The target was a bacterial DUF2384 domain-containing protein.

Target sequence: MDFNPHIMRDIFDKAAALHNGDKDKASEWMTSPNADFNGYAPLNICKPYEGAVKVDQYLTHKLAQKNNR

Starting antibody Fv, numbered sequentially along its heavy (H:) and light (L:) chains: VH: QVQLVQSGGEVKKPGASVKVSCKASGYTFTNSLISWVRQAPGQGLEWMGWIITNNGNTNYEQKFQGRVTMTTDTSTGTAYMELRSLTSDDTAVYYCARYLYFLIDGSLFLEDVVWGQGTTVTVSS VL: DIQLTQSPDSLAVSLGERATINCKSSQSLYSSKYGANRLAWYQQKPGQPPKLLIYWADIRDSGVPDRFSGSGSGTDFTLTISSLQAEDVAVYYCQQYNPDTWTFGGGTKVDIK

Modelled complex:
Amino acid sequence: MDFNPHIMRDIFDKAAALHNGDKDKASEWMTSPNADFNGYAPLNICKPYEGAVKVDQYLTHKLAQKNNR
Amino acid sequence: QVQLVQSGGEVKKPGASVKVSCKASGYTFTNSLISWVRQAPGQGLEWMGWIITNNGNTNYEQKFQGRVTMTTDTSTGTAYMELRSLTSDDTAVYYCARYLYFLIDGSLFLEDVVWGQGTTVTVSS
Amino acid sequence: DIQLTQSPDSLAVSLGERATINCKSSQSLYSSKYGANRLAWYQQKPGQPPKLLIYWADIRDSGVPDRFSGSGSGTDFTLTISSLQAEDVAVYYCQQYNPDTWTFGGGTKVDIK
């Protein structure tokens, strides 16, 4: 089972929140190579459910940091 | 803000063609699926087809194959739907709708959709 | 091709009461690849374009009130409005979106009793 839609909905919402509600920037972030994911795009990490959980947790942490600033 | 603005209403005679435009703003046009849907007076929604803006790939409902052509102009951010050989049965409001297109193994996601205001096409003798 | 049959064609529900709309597909809409059903629900008010409410059978689109919920699997699907509001008077359509062809149901008109 690839790209579970429910956790992907949560991930996209968090990515959009990190980009001030800009869904196009969130989509770009999801598909761009990222050093925090060993040079893989976050979307590529999300294919198996356990990878999606890692990306979701990463975004939760980043949002907490943004809100504490 | 994402916005779709369609061309104005048209009155056509049977046998003519109509080309409806759908101009997009407020997003990256090449990351979209544009669906065309029509609605005859007092009737339900009827899917006509879609086009993927980043590669121009189309998929038409069988009833419209051979009569419909969907295209895009990425330089202006505009999608077009041309319907040929019109009959009175083609009298309808024609809508464009943008879906945030997201390629995962060639599959489509429906995560955000914006509709144009609709274009009334009337076909009468 | 896939046929979608909605029922009822129309219903009247008192303010604050539950509205239930059914959609039956001639073929399963389940995708084993994604573990979900390719079924969406739209709301359309007179003179307006449709508005997406639900996709993947049970995921609310952004900004859709919690009183809207989708359920079902395979061939049988339901849209529920848990507490009908005046602004919910509309026609509701189900839609299947398999990659080959998209299909809308015939619509269900919801009015206040």

All structures were computed, and the effect of each swap was inferred from those predictions rather than measured.

## Candidate 1: L:Ile59

With tryptophan in place of L:Ile59, the binder was predicted to bind far less avidly. The isoleucine, in CDR-L2, had rested against the target's Pro5, His6 and Arg9 (target residues carry no prefix). The variant could not be docked with confidence, perhaps because this helical surface left too little room for an indole. The starting sequence remained the working design.

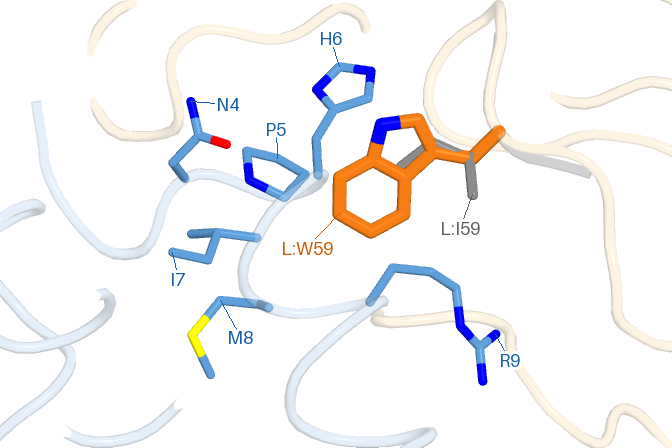
Tryptophan in place of L:Ile59 is overlaid on the earlier pose near Pro5, His6 and Arg9, with the old side chain gray, the new one orange and target residues blue. In every panel, a dashed line is a polar contact in that particular model; some don't hold up in repeat predictions, and the text doesn't count them.

## Candidate 2: L:Ile59 and L:Ser62

Valine in place of L:Ile59, together with asparagine in place of L:Ser62, rendered the binder much less potent in the prediction. No reliable binding geometry emerged. The shorter valine may have filled the space beside Pro5, His6 and Arg9 poorly, whereas the serine had only grazed Lys23. The loss could not be assigned to either swap, and both were dropped.

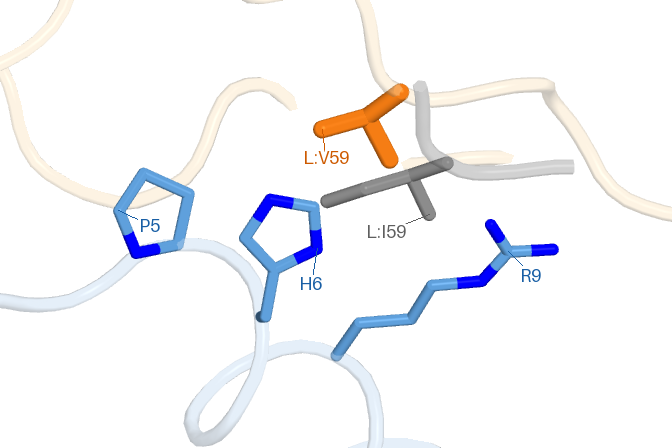
Valine in place of L:Ile59 is shown with the target's Pro5, His6 and Arg9.

## Candidate 3: L:Lys33 and L:Ser62

Given glutamate in place of L:Lys33 and alanine in place of L:Ser62, the binder was expected to bind far worse. The lysine, in CDR-L1, had formed a main-chain hydrogen bond with Asp2, and the serine had lain marginally against Lys23. Glutamate could make the same bond but would bring negative charge toward the aspartate. With two swaps and no dependable pose, repulsion remained a conjecture, and neither swap was kept.

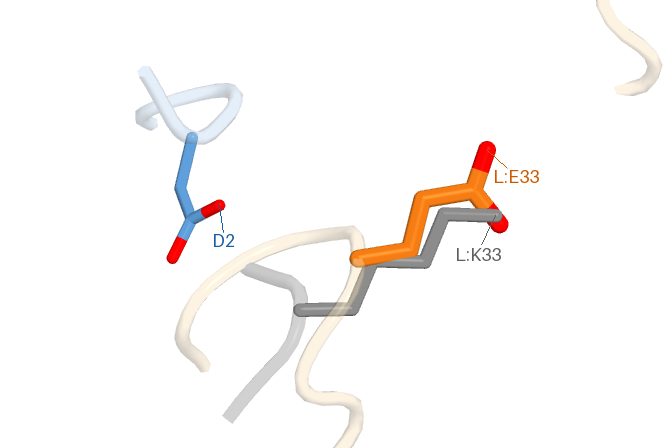
Glutamate in place of L:Lys33 is shown beside the target's Asp2.

## Candidate 4: H:Phe102 and L:Asp58

With valine in place of H:Phe102 and asparagine in place of L:Asp58, the binder's predicted binding fell far below that of the working design. The CDR-H3 phenylalanine had covered Phe12, Thr31 and Leu43, while the aspartate had hydrogen-bonded to His6. Valine would span less of that largely nonpolar patch, and asparagine would remove a charge. Either might explain why no convincing complex was modelled, and the pair was discarded.

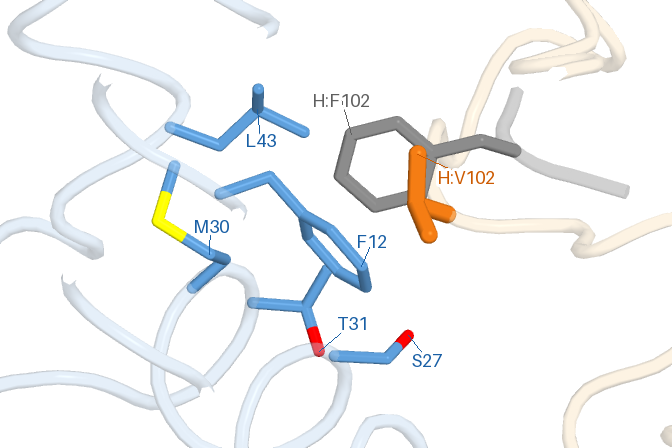
Valine in place of H:Phe102 is shown among the target's Phe12, Ser27, Thr31 and Leu43.

## Candidate 5: L:Ile59

Leucine in place of L:Ile59 seemed to help predicted binding. It met the same Pro5, His6 and Arg9, but elsewhere H:Leu100 gained contact with Lys23 and L:Tyr34 with Asp2, while L:Tyr55 lost its hydrogen bond to Arg9. Leucine has the volume of isoleucine but branches farther from the backbone, which may have let the partners settle together more comfortably. This became the working design.

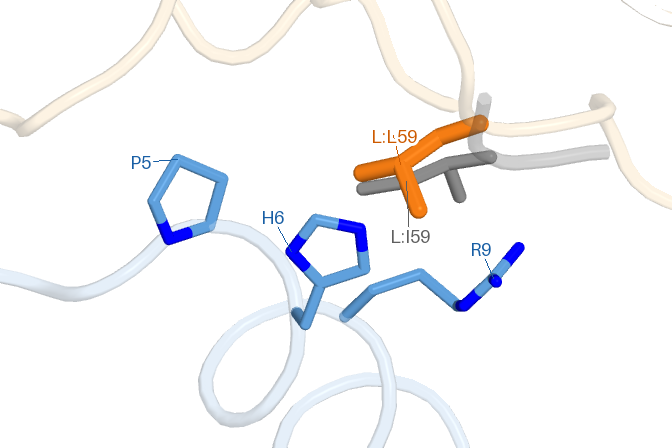
Leucine in place of L:Ile59 is shown with the target's Pro5, His6 and Arg9.

## Candidate 6: H:Tyr27 and L:Asp58

With leucine in place of H:Tyr27 and serine in place of L:Asp58, the binder was modelled as binding about as avidly as before. The CDR-H1 tyrosine's packing against Asp24 and the aspartate's hydrogen bond to His6 both dwindled to glancing contacts, while H:Asn31 gained a hydrogen bond to Ser27. Either the old interactions mattered little or the new one compensated. The working design was unchanged.

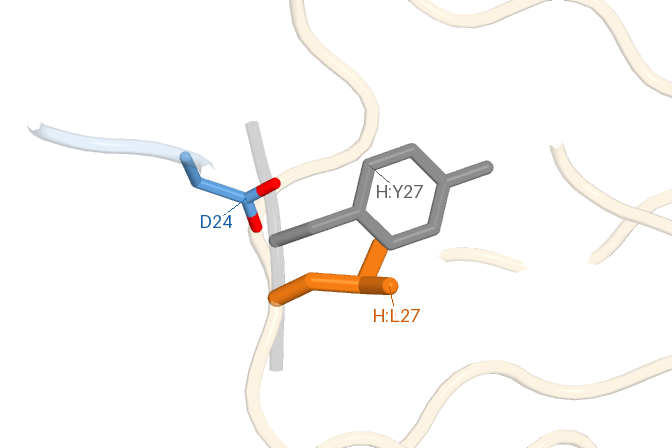
Leucine in place of H:Tyr27 is shown beside the target's Asp24.

## Candidate 7: H:Ile104 and L:Gly35

Alanine in place of H:Ile104 and leucine in place of L:Gly35 together left the binder far less potent, according to the prediction. The isoleucine had lain against Phe3 and Leu43, and the glycine had just brushed Met1. The variant's placement was too uncertain to interpret. Alanine presumably gave up hydrophobic contact, and leucine may have constrained CDR-L1, but their effects were not separated and neither was retained.

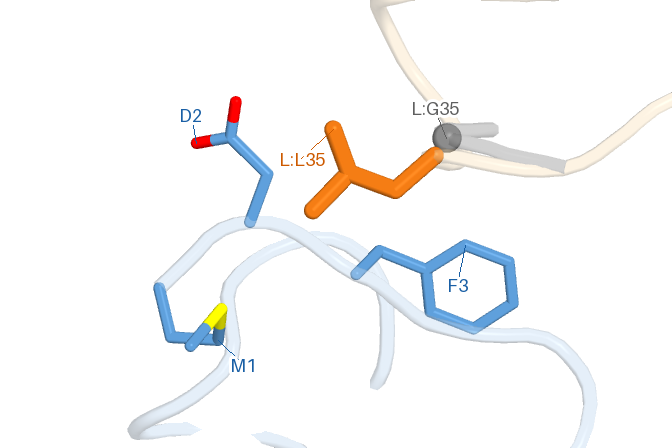
Leucine in place of L:Gly35 is shown near the target's Met1, Asp2 and Phe3.

## Candidate 8: L:Leu59

With phenylalanine in place of L:Leu59, the binder was predicted to bind worse. The ring still reached Pro5, His6 and Arg9, and H:Phe109 gained contact with Phe3, but L:Ala36 lost its packing on Pro5 and L:Asp58 its hydrogen bond to His6. As with tryptophan, the inference was that an aromatic side chain was too bulky here and displaced its neighbours. Leucine stayed.

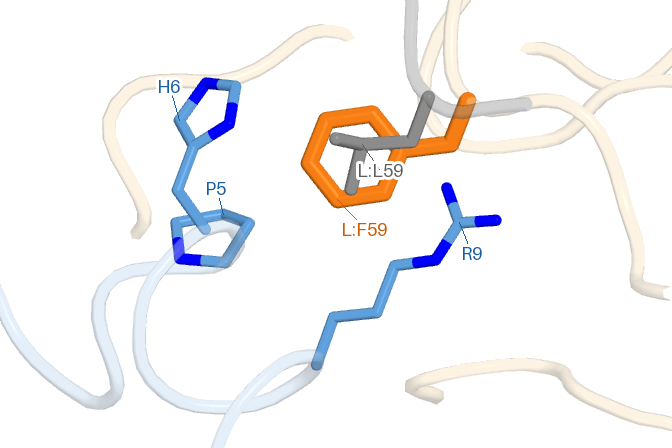
Phenylalanine in place of L:Leu59 is shown with the target's Pro5, His6 and Arg9.

## Candidate 9: L:Gly35

Lysine in place of L:Gly35 put the binder below the working design in predicted binding. Where glycine had scarcely reached Met1, lysine lay against Asp2 and formed a salt bridge with it, and H:Asp105 no longer sat near that like charge. However, H:Ile104 lost contact with Phe3 and H:Leu100 with Lys23. The better charge pairing apparently did not repay the disturbed packing, and glycine was retained.

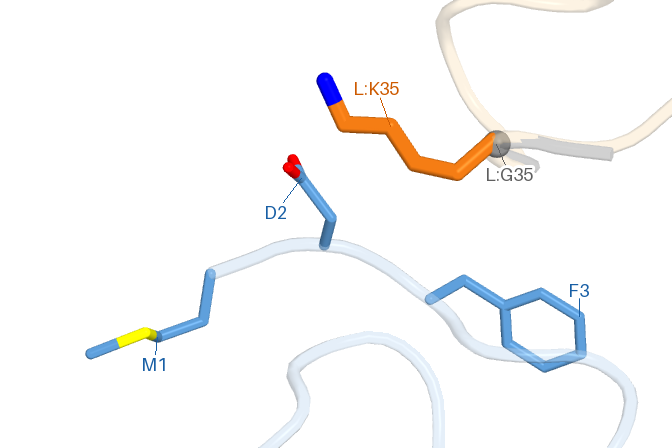
Lysine in place of L:Gly35 is shown near the target's Met1, Asp2 and Phe3.

## Candidate 10: L:Gly35

Leucine in place of L:Gly35, this time alone, appeared to hurt predicted binding. It packed against Met1, but L:Lys33 lost its main-chain hydrogen bond to Asp2, and L:Tyr34 lost contact with the same residue. Since both lysine and leucine were unfavourable, glycine's smallness or flexibility probably suited this loop, and it was kept. The milder decline than in candidate 7 suggested that shortening H:Ile104 had added to the loss there.

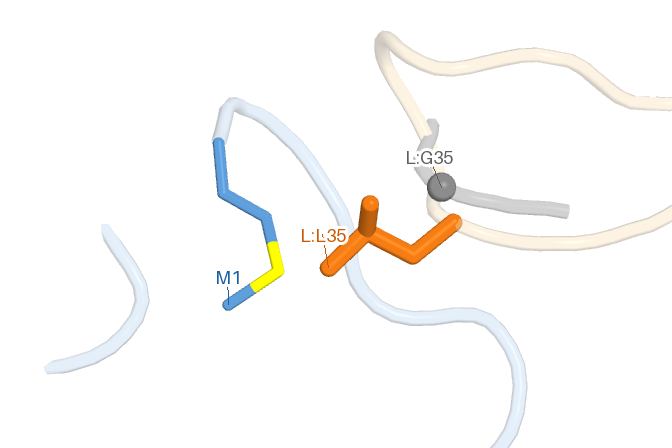
Leucine in place of L:Gly35 is shown beside the target's Met1.

## Candidate 11: H:Asp105 and H:Ser107

With tyrosine in place of H:Asp105 and phenylalanine in place of H:Ser107, the binder was predicted to bind far more avidly. The aspartate had sat close to the like-charged Asp2, and the serine had made no consistent contact. Tyrosine now lay against Phe3, Leu43 and Asn44, and phenylalanine against Phe3, Met8, Phe12 and Leu43.

The surrounding contacts shifted too. H:Phe109 gained Arg9 and Phe12, and H:Thr28 gained a backbone hydrogen bond to Asp24, while H:Leu100 lost Phe12 and Lys23 and H:Ile104 lost Phe3. Burying a hydrophobic surface and relieving charge repulsion offered a likely explanation, although the credit could not be divided between the swaps. Both entered the working design.

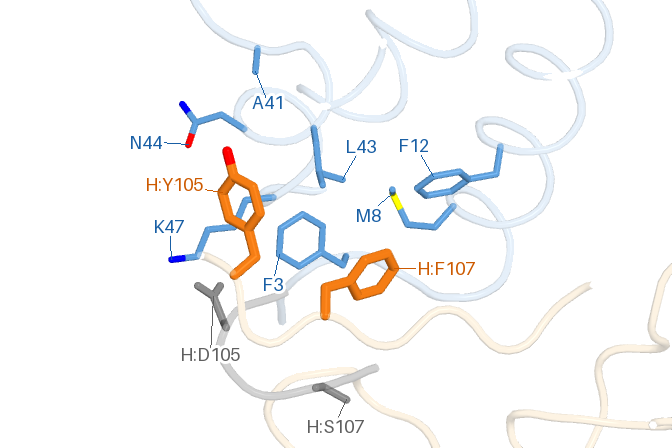
Tyrosine in place of H:Asp105 and phenylalanine in place of H:Ser107 are shown with the target's Phe3, Met8, Phe12, Leu43 and Asn44.

## Candidate 12: L:Ala36 and L:Arg60

Valine in place of L:Ala36, combined with glutamine in place of L:Arg60, sharply lowered the binder's predicted potency. The alanine had lightly touched Pro5, and the arginine had shared a backbone hydrogen bond with Arg9. Valine might have crowded Pro5, or glutamine might have unsettled CDR-L2, but without a trustworthy pose the contacts gave no answer. Both swaps were set aside.

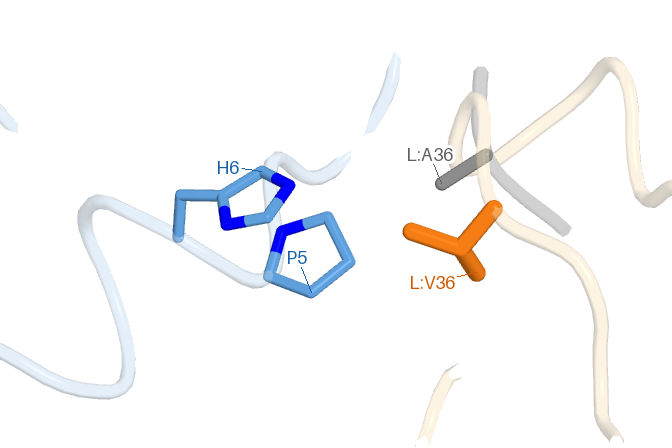
Valine in place of L:Ala36 is shown near the target's Pro5 and His6.

## Candidate 13: H:Asp112

With glycine in place of H:Asp112, the binder was expected to bind much as before. The CDR-H3 aspartate had packed against Lys23 and formed a salt bridge with it, whereas glycine hardly touched the lysine. The ion pair therefore seemed to contribute little, as often happens when charges are equally well served by water. The working design kept its aspartate.

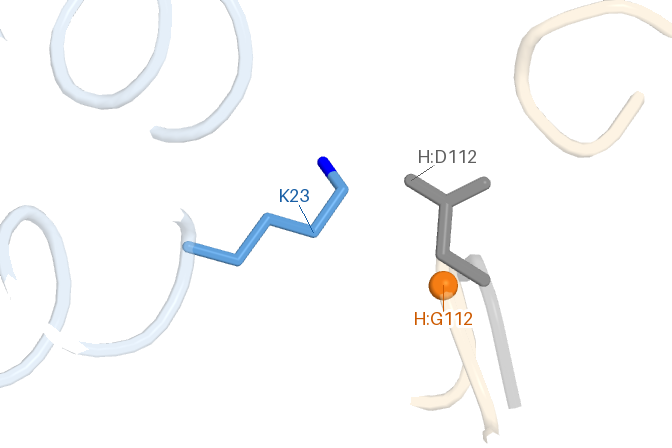
Glycine in place of H:Asp112 is shown beside the target's Lys23.

## Candidate 14: H:Asp112

Tryptophan in place of H:Asp112 raised the binder above the working design in predicted binding. The salt bridge was lost, but the indole still lay against Lys23 and also reached Phe12, Ala16 and Ala26. Two small alanines, an aromatic ring and the aliphatic stem of a lysine plausibly offered a nonpolar recess that neither aspartate nor glycine could fill. The tryptophan was carried forward.

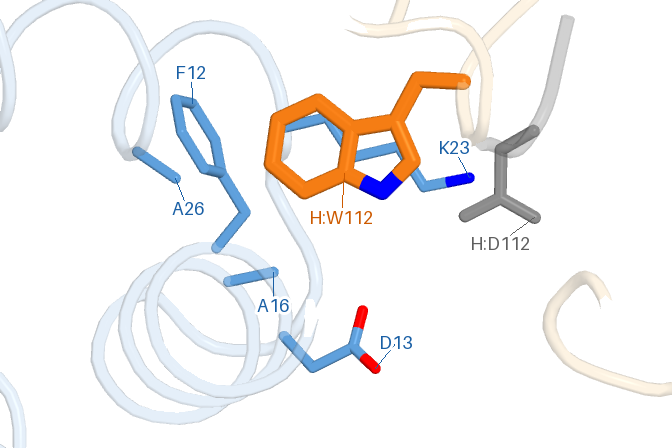
Tryptophan in place of H:Asp112 is shown among the target's Phe12, Ala16, Lys23 and Ala26.

## Candidate 15: H:Tyr105 and H:Trp112

Glycine in place of H:Tyr105 and aspartate in place of H:Trp112 seemed to do substantial harm to predicted binding. Glycine kept only a faint contact with Phe3, giving up Leu43 and Asn44. Aspartate restored the Lys23 salt bridge but abandoned Phe12, Ala16 and Ala26. H:Phe107 also lost Phe12, although L:Ala36 packed on Pro5 again. The decline exceeded what tryptophan had gained in candidate 14, suggesting that the tyrosine mattered too. Both aromatic residues were retained.

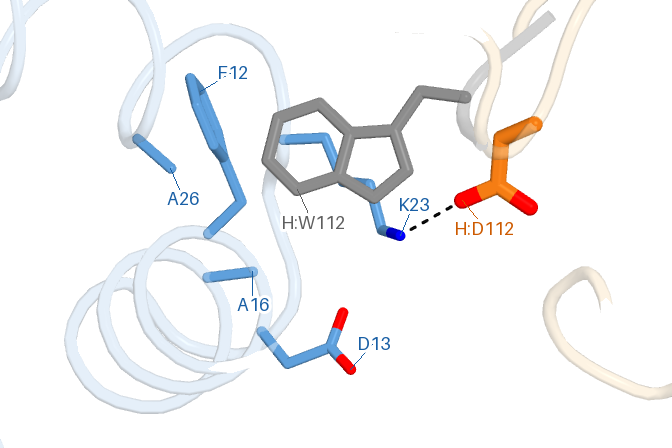
Aspartate in place of H:Trp112 is shown among the target's Phe12, Ala16, Lys23 and Ala26.

## Candidate 16: H:Phe109

With tyrosine in place of H:Phe109, the modelled binder held the target about as avidly as before. The phenylalanine had touched Arg9 and Phe12, and the tyrosine kept only Phe12. Contact between the two rings may have been the more important interaction, with the added hydroxyl bringing no evident benefit. Phenylalanine remained in the working design.

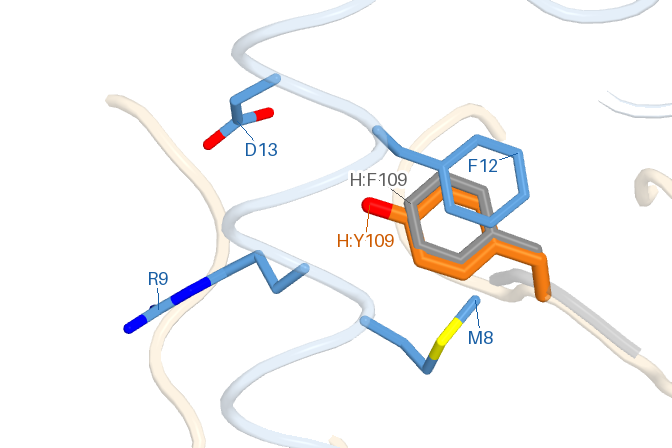
Tyrosine in place of H:Phe109 is shown with the target's Met8, Arg9, Phe12 and Asp13.

## Candidate 17: H:Phe102

Tyrosine in place of H:Phe102 made the binder neither appreciably more nor less potent in the prediction. It preserved the packing on Phe12, Thr31 and Leu43, and exchanged packing on Ser27 for a hydrogen bond to that residue's backbone. The new bond perhaps only offset the cost of taking a hydroxyl out of water. The swap was not adopted.

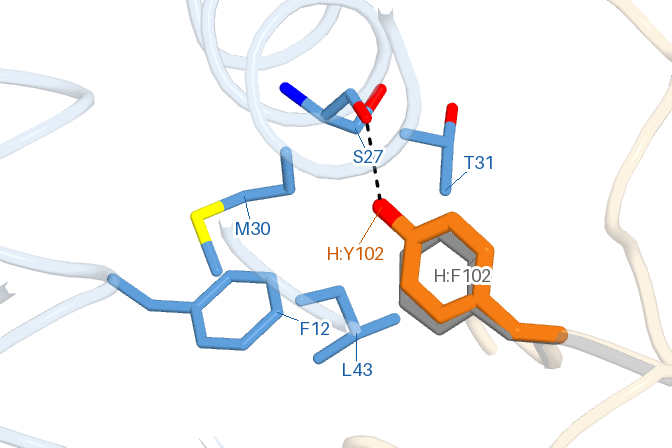
Tyrosine in place of H:Phe102 is shown among the target's Phe12, Ser27, Thr31 and Leu43.

## The resulting design and the target's preferences

The best design was candidate 14, which carried L:Leu59, H:Tyr105, H:Phe107 and H:Trp112. Its interface was modelled with confidence, and it was predicted to bind far better than the starting antibody.

Its sequence was: VH: QVQLVQSGGEVKKPGASVKVSCKASGYTFTNSLISWVRQAPGQGLEWMGWIITNNGNTNYEQKFQGRVTMTTDTSTGTAYMELRSLTSDDTAVYYCARYLYFLIYGFLFLEWVVWGQGTTVTVSS VL: DIQLTQSPDSLAVSLGERATINCKSSQSLYSSKYGANRLAWYQQKPGQPPKLLIYWADLRDSGVPDRFSGSGSGTDFTLTISSLQAEDVAVYYCQQYNPDTWTFGGGTKVDIK

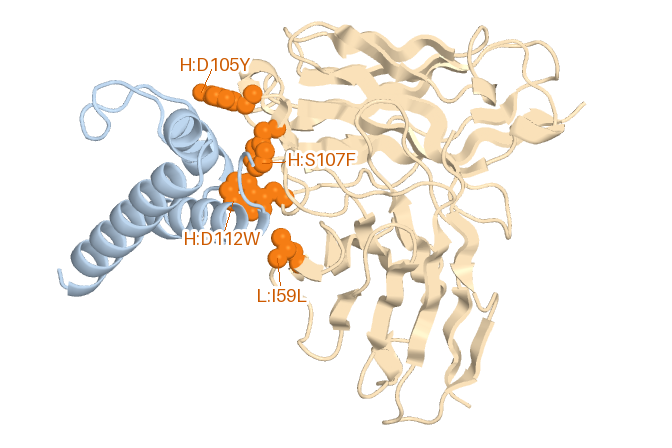
The whole complex is shown with the target pale blue, the binder pale orange and the side chains that differ from the start as orange spheres.

The predictions favoured, above all, aromatic side chains in CDR-H3 covering the target's hydrophobic surface around Phe3, Met8, Phe12 and Leu43. H:Tyr105 and H:Phe107 served this surface as a pair, and H:Trp112 extended the coverage toward Ala16, Lys23 and Ala26. At H:102 and H:109, phenylalanine and tyrosine did about equally well.

On the light chain, the predictions favoured a closer fit: leucine at L:59 against Pro5 and His6, and glycine at L:35, near the main-chain hydrogen bond between L:Lys33 and Asp2. They disfavoured aromatic bulk at L:59 and lysine or leucine at L:35. Shrinking the hydrophobic residues of CDR-H3 and placing acidic groups near Asp2 also looked unwise, although that evidence came only from paired swaps. Salt bridges to Asp2 or Lys23 brought no net predicted advantage, and the modelled target responded better to well-fitted nonpolar contact.